A binder for this site on general transcription factor IIH subunit 1 has to cover oily side chains without offending the charges beside them. Leucine, valine, methionine and aromatic rings lie among acidic and basic loop residues, and any polar group that gets covered needs a partner to replace the water it loses.

Target sequence: GISPLPVSAMASLSEEVLLVVKKVRQKKQDGTLYLMAERIAWGPEGKDRFTVSHLYADIRCQKISPDGKSKIQLQLVLHTGESTTFHFSNESTALKDREAAKELLQQLLPKFKKKANKELEEKNRYDCWLS

The starting design, a 63-residue minibinder: NDLPEKVIIAFAAAREYGVDAMEEARRRVLREASPEERRYINAFFDRNIRNYKRLKRRQEAQQ

Predicted starting complex, target first:
């Protein structure tokens, strides 16, 4: 719909910041991942801007990289079919960081999708990384 | 710059360094804020600093 820019912009300041993860790459660019009460966002290092922002309600599922892969990754798959992949690149904490984000998303995604897209979510969950 | 994103990012960058840093971040973003914007920024920092303090107390009590 029409963007309620003044109201929507200020409404995001009513939101709680739940998790901040530094050293997360997106499209080979270093940045920071933010999990907030209703959305997940990412911004490049050195900029005061999110270049990725998705409401949890818009996310169909998440996927994590298989064990044994050199990169520790988490992918968001949107209901549109689009996807975004984050590479956790902190050498000392990458696994812990990805697990923290994954666990929080596991709690948050179902809470926001159950009213609108429950049947579609259940079907599409079958397509997430089973292996 | 989009003001809400700048505020959130400033808070998040300070969060790791504690409440004094979060209060400094508040002062910085308020410096150029309109009176209407100040109300929203202060509410954001009050809420998120309060929640941070509650989390820290819970973590310390569970040690």
């Amino acid at each position: 719909g029409i963007s309620p820019l003044p109201v929507s912009a200020m409404a995001s300041l009513s939101e709680e910041v739940l998790l901040v993860v530094k050293k997360v790459r997106q499209k080979k660019q270093d940045g920071t991942l933010y999990l907030m009460a209703e959305r997940i966002a990412w911004g490049p290092e050195g900029k005061d801007r999110f270049t990725v922002s998705h409401l949890y309600a818009d996310i169909r599922c998440q996927k994590i990289s298989p064990d044994g892969k050199s990169k520790i990754q988490l992918q968001l798959v949107l209901h549109t079919g689009e996807s975004t992949t984050f590479h956790f690149s902190n050498e000392s904490t990458a696994l812990k960081d990805r697990e923290a984000a994954k666990e929080l998303l596991q709690q948050l995604l179902p809470k926001f999708k159950k009213k609108a897209n429950k049947e579609l979510e259940e079907k599409n969950r079958y397509d997430c990384w089973l292996s | 710059n989009d003001l809400p994103e700048k505020v959130i990012i400033a808070f998040a960058a300070a969060r790791e360094y504690g409440v004094d840093a979060m209060e400094e971040a508040r002062r910085r973003v308020l410096r150029e804020a309109s009176p209407e914007e100040r109300r929203y920024i202060n509410a954001f920092f009050d809420r998120n600093i309060r929640n941070y303090k509650r989390l820290k107390r819970r973590q310390e009590a569970q040690q």

The binder meets the target with its first and third helices. All the complexes here are predicted, and every effect on binding is judged from those models, with nothing measured. Each step alters the parent sequence, meaning the best binder so far.

The first step, E16I, replaces a binder glutamate that forms a salt bridge with target Lys22. Predicted affinity decreases sharply. Isoleucine only grazes the lysine and cannot pair with its charge, which probably explains the loss.

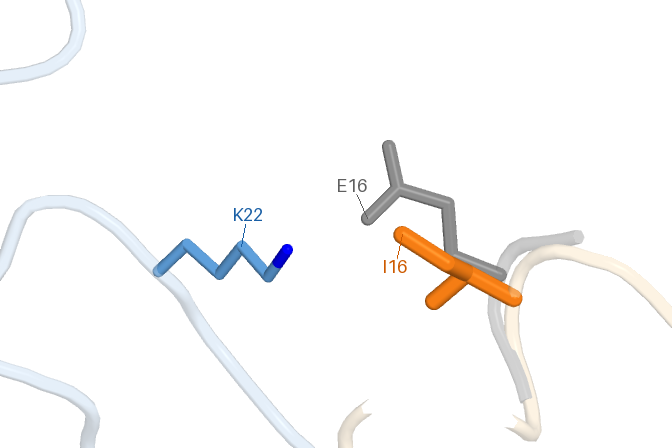
E16I beside target Lys22, with the old side chain gray, the new one orange and target residues blue. Here and below, any dashes link polar atoms that lie close in one sampled model; some don't hold up in repeat predictions, and the text doesn't count them.

D2N changes an aspartate that just brushes target Arg49. The variant is a better predicted binder and becomes the parent sequence. Asn2 hydrogen-bonds to the backbone of target Asp48, while binder Ile9 gains target Tyr34 and binder Arg15 bonds to the target's Leu18 backbone. An amide can donate a hydrogen bond where a carboxylate cannot, which may suit this loop.

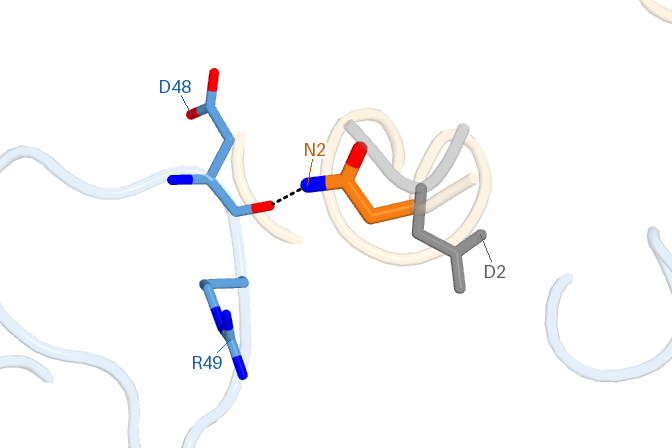
D2N with target Asp48 and Arg49.

Next, N2D reverses that replacement, and I9A shortens a side chain resting on target Tyr34, Asp48, Arg49 and Phe50. The pair is predicted to bind much worse. Asp2 loses the backbone bond and Ala9 hardly reaches the target, so lost bonding and lost packing may both contribute.

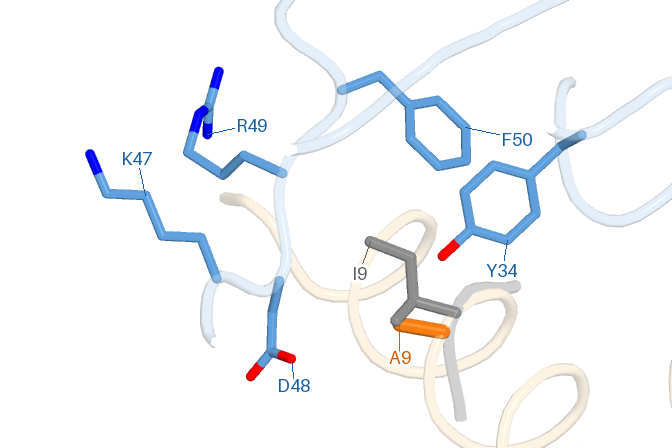
I9A with target Tyr34, Asp48, Arg49 and Phe50.

K6R alters a lysine lying against target Asp48, and N48K an asparagine bonded to the backbone of target Glu15 and Val17. The modelled interface deteriorates severely. No reliable binding arrangement emerges, leaving no contacts to show which replacement is responsible.

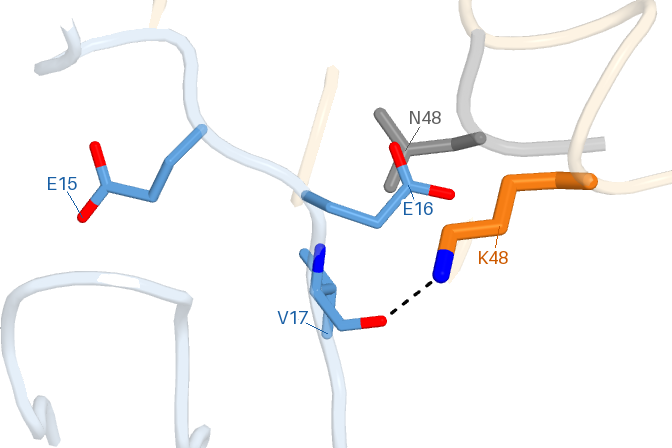
N48K with target Glu15, Glu16 and Val17.

P4A and E5I come together. The proline touches target Met10 and Leu13; the glutamate lies against target Arg49 and Phe50 and bonds to the latter's backbone. The result is a poorer predicted binder. Both new residues keep the packing, but Ile5 lacks the hydrogen bond, and the bond from binder Asn2 also disappears. Losing these polar anchors is a plausible cause.

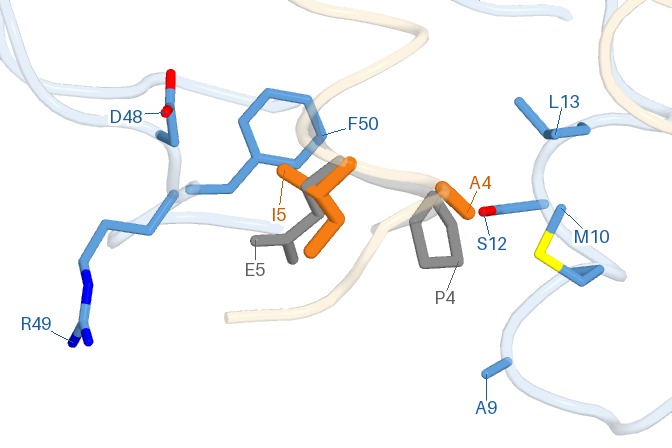
P4A and E5I with target Met10, Leu13, Arg49 and Phe50.

Y40F takes the hydroxyl off a ring that rests on target Met10. Predicted affinity is essentially unchanged, and the parent sequence stays. Phenylalanine makes the same contact, suggesting that the hydroxyl adds little.

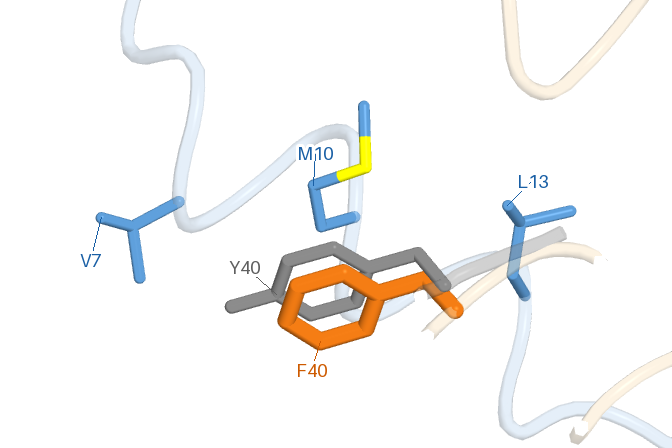
Y40F with target Val7, Met10 and Leu13.

E36Y replaces a glutamate touching target Leu5. The variant is predicted to bind about as well, and is not kept. Tyrosine retains that contact and bonds to the target's Val7 backbone, but binder Arg15 loses its backbone bond, so the changes may cancel.

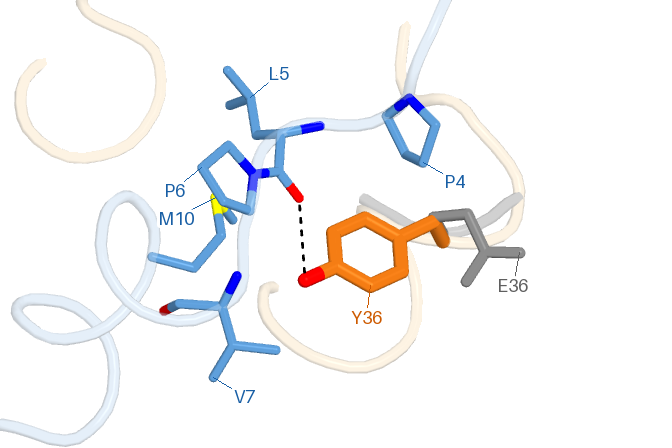
E36Y with target Leu5, Pro6 and Val7.

F44R exchanges a ring that sits against target Leu13 for a charged chain. This is expected to reduce affinity greatly. Arginine only skims target Ser12, Glu15 and Glu16, and binder Val7 loses Leu13 too. Nearby acids apparently cannot make up for the lost hydrophobic packing.

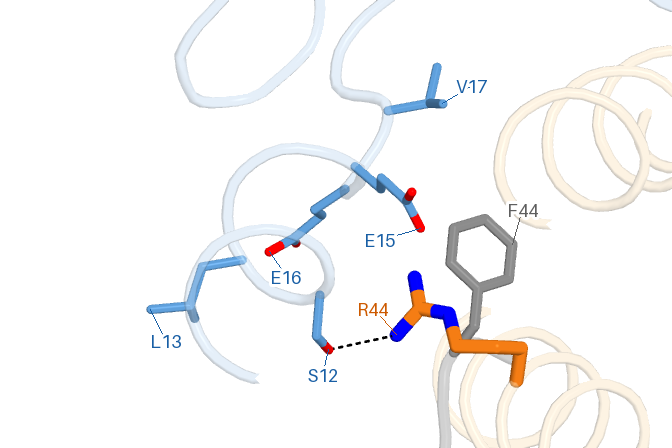
F44R with target Ser12, Leu13, Glu15 and Glu16.

P4A returns with E5K, again changing the proline on target Met10 and Leu13 and the glutamate bonded to target Phe50. The variant is a far poorer predicted binder, and its placement is uncertain. Only position 5 distinguishes it from the P4A and E5I variant, so lysine seems less welcome than isoleucine, perhaps because target Arg49 repels it.

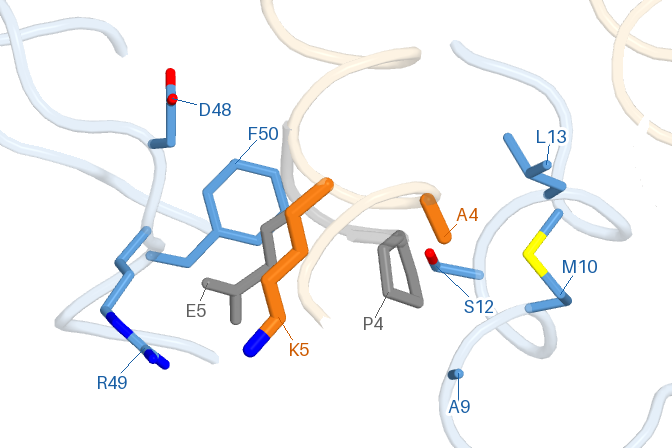
P4A and E5K with target Leu13, Asp48, Arg49 and Phe50.

Y40I and F44Y alter the rings touching target Met10 and Leu13, respectively. Predicted affinity decreases. Ile40 merely brushes target Ser8, while Tyr44 lies against target Glu15 and bonds to its backbone, a bond that binder Asn48 loses. Trading nonpolar contacts for one relocated hydrogen bond looks unprofitable.

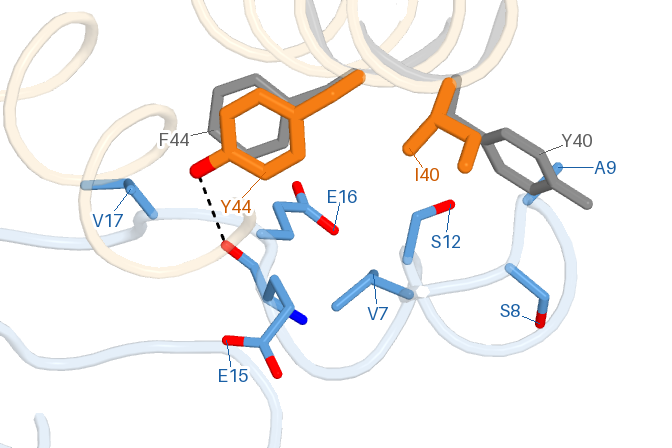
Y40I and F44Y with target Ser8, Glu15 and Val17.

Y17E changes a tyrosine at the fringe of target Lys22, while N48K again removes the amide bonded to the target's Glu15 and Val17 backbone. The pair is predicted to bind far worse. Glu17 finds no lasting partner. Lys48 forms a salt bridge with target Glu16, but this may be poor compensation for the backbone bonds and for lost packing, including binder Phe11 on target Val17.

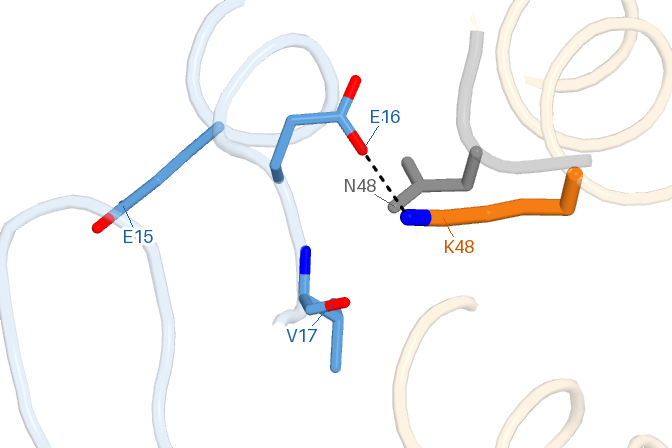
N48K beside target Glu15, Glu16 and Val17.

K6E reverses the charge next to target Asp48, and F11R replaces the ring on target Val17. The modelled interface deteriorates drastically, with no dependable docking position. Either charge repulsion or the loss of a hydrophobic contact could be to blame.

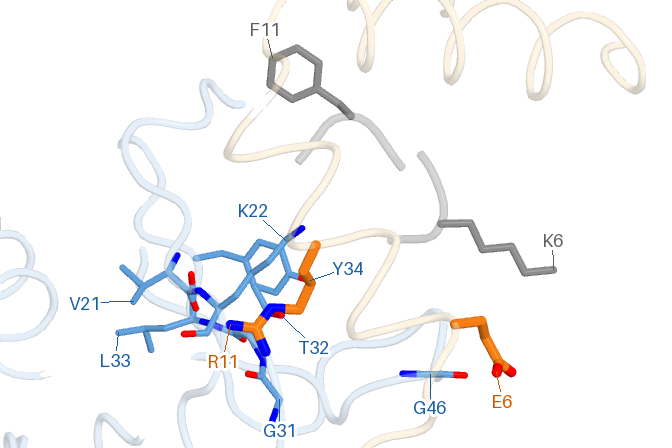
F11R and K6E, with the variant laid onto the parent's pose, and target residues including Val21, Lys22 and Tyr34.

E5D shortens the acid bonded to the target's Phe50 backbone, and N51Y replaces an asparagine hydrogen-bonded to target Glu16. Together they are expected to enhance affinity, and both enter the parent sequence. Asp5 preserves the bond, while Tyr51 lies across target Glu16 and Leu18. The binder shifts, so that its Lys6 pairs backbone to backbone with target Asp48, though Asn2 loses its bond and Pro4 and Val7 leave target Leu13. The ring's wider coverage may help, but neither replacement is tested alone.

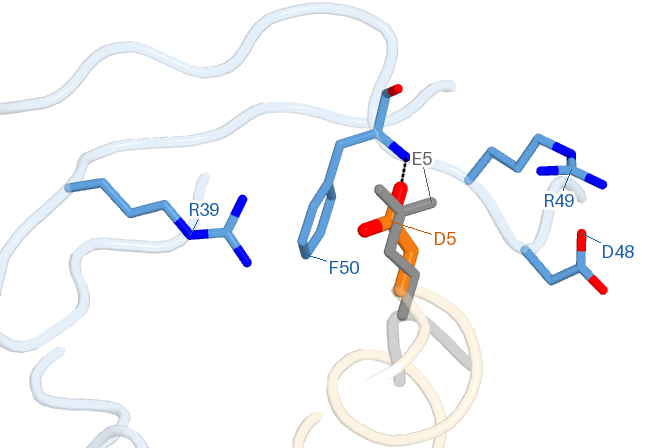
E5D with target Asp48, Arg49 and Phe50.

E16Q neutralizes the partner of target Lys22, and N48K once more replaces the amide that grips the target's Glu15 and Val17 backbone. Predicted affinity decreases steeply. The model finds no convincing complex, so the removal of these polar contacts is only a suspected cause.

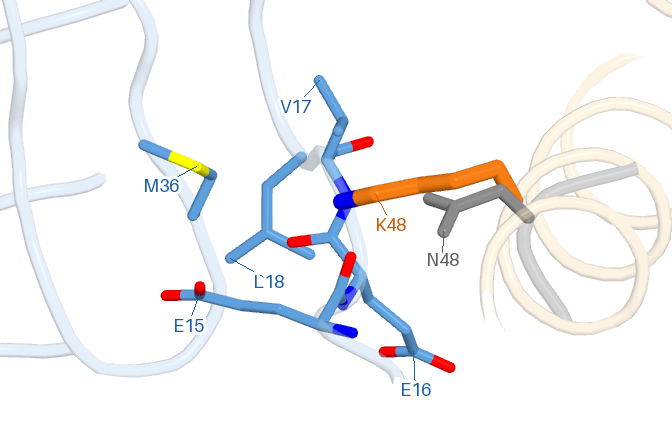
N48K, with the variant laid onto the parent's pose, near target Glu15, Glu16 and Val17.

Y40W enlarges a ring now on target Leu13, and F44T shrinks one now on target Glu15 and Val17. The variant is predicted to bind worse. In a shifted pose, Trp40 touches target Met10 and bonds to its backbone, and Thr44 bonds to target Ser14. These bonds may not repay the loss of the Phe44 ring and the Lys6 backbone pairing.

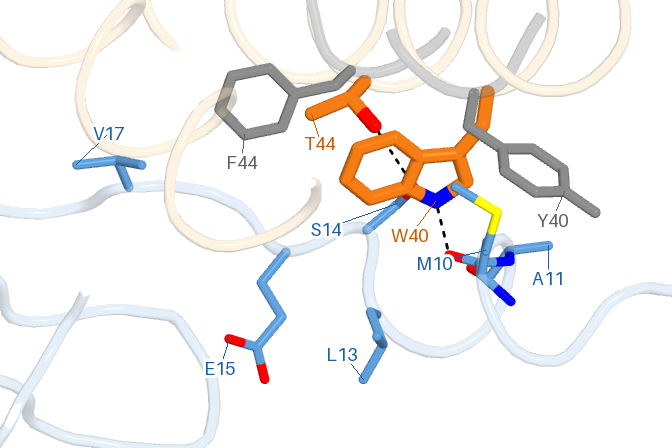
Y40W and F44T with target Met10, Leu13, Ser14 and Val17.

K6R changes the lysine paired with target Asp48, while A12L enlarges an alanine nestled against target Val20 and Tyr34. This is a much poorer predicted binder, with no trustworthy pose. Leucine may crowd the site, though the arginine, also present in an earlier unfavorable pair, could be responsible.

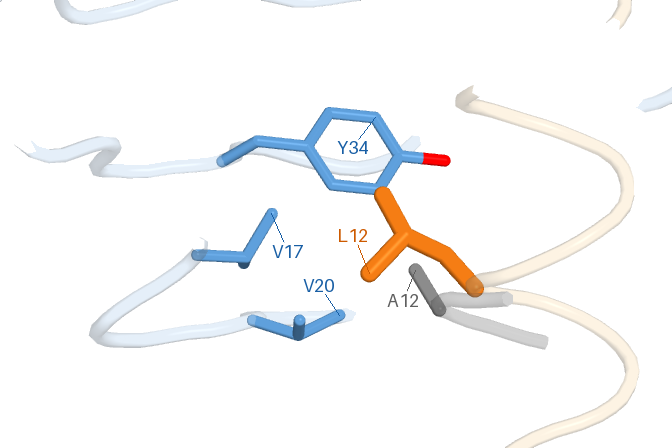
A12L with target Val17, Val20 and Tyr34.

Y40E replaces the tyrosine on target Leu13, and A43R an alanine with no regular target contact. Predicted affinity holds about level, and the parent sequence is retained. Neither new side chain settles on the target, which suggests that the ring at position 40 is dispensable.

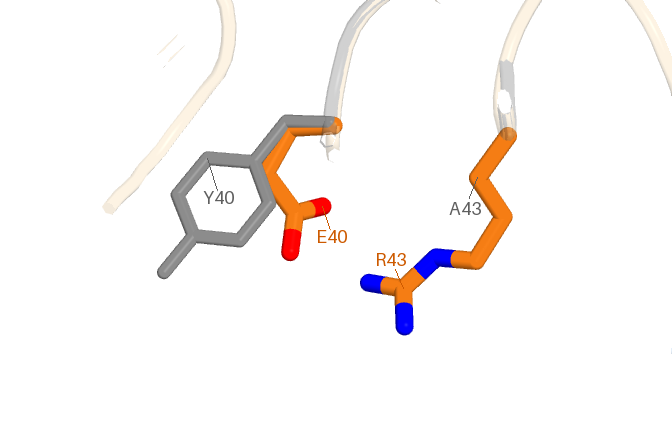
Y40E and A43R, with the old binder laid onto the new pose and no target residue near enough to draw.

Y40E is next combined with P4A, replacing the ring on target Leu13 and a proline that now has no stable contact. The modelled interface improves, and both are kept. Glu40 only grazes target Met10 and Leu13, but the binder shifts, bringing its Ala4, Val7 and Ile8 against Leu13 while giving up the Lys6 backbone bond. Closer packing around that leucine is a likely reason, though the credit belongs to the pair.

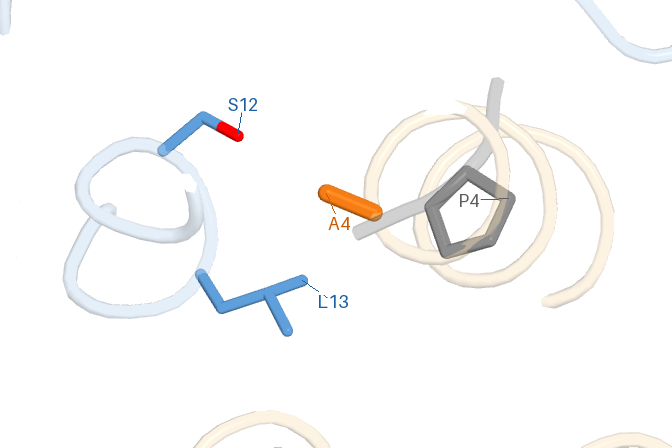
P4A with target Ser12 and Leu13.

This is the best design overall, carrying D2N, P4A, E5D, Y40E and N51Y. It is predicted to bind far better than the start, with a confidently modelled interface.

Final sequence: NNLADKVIIAFAAAREYGVDAMEEARRRVLREASPEERREINAFFDRNIRYYKRLKRRQEAQQ

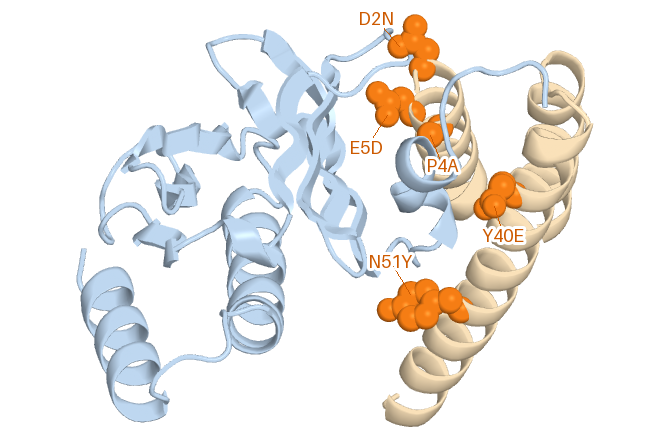
The final complex, target pale blue and binder pale orange, with side chains that differ from the start as orange spheres.

The predictions favor a nonpolar face on the binder's first helix: Ala4, Val7 and Ile8 around target Leu13, Ile8 and Ile9 on target Phe50, Phe11 on target Val17, and a small Ala12 against target Val20 and Tyr34. On the third helix they favor Phe44 over target Leu13 and Val17, and Tyr51 reaching target Leu18. Position 40 is more forgiving.

Around this core, the favored binder has an acid at position 16 for target Lys22, an acid at 5 for the target's Phe50 backbone, and Arg15, Arg47 and Asn48 bonding to the target backbone between Leu13 and Val17. Asparagine is preferred to aspartate at 2, although its bond does not persist. The models argue against isoleucine at 16, arginine at 44 and lysine at 5. Lysine at 48 and replacements at 6 also accompany large predicted losses, though always alongside another change.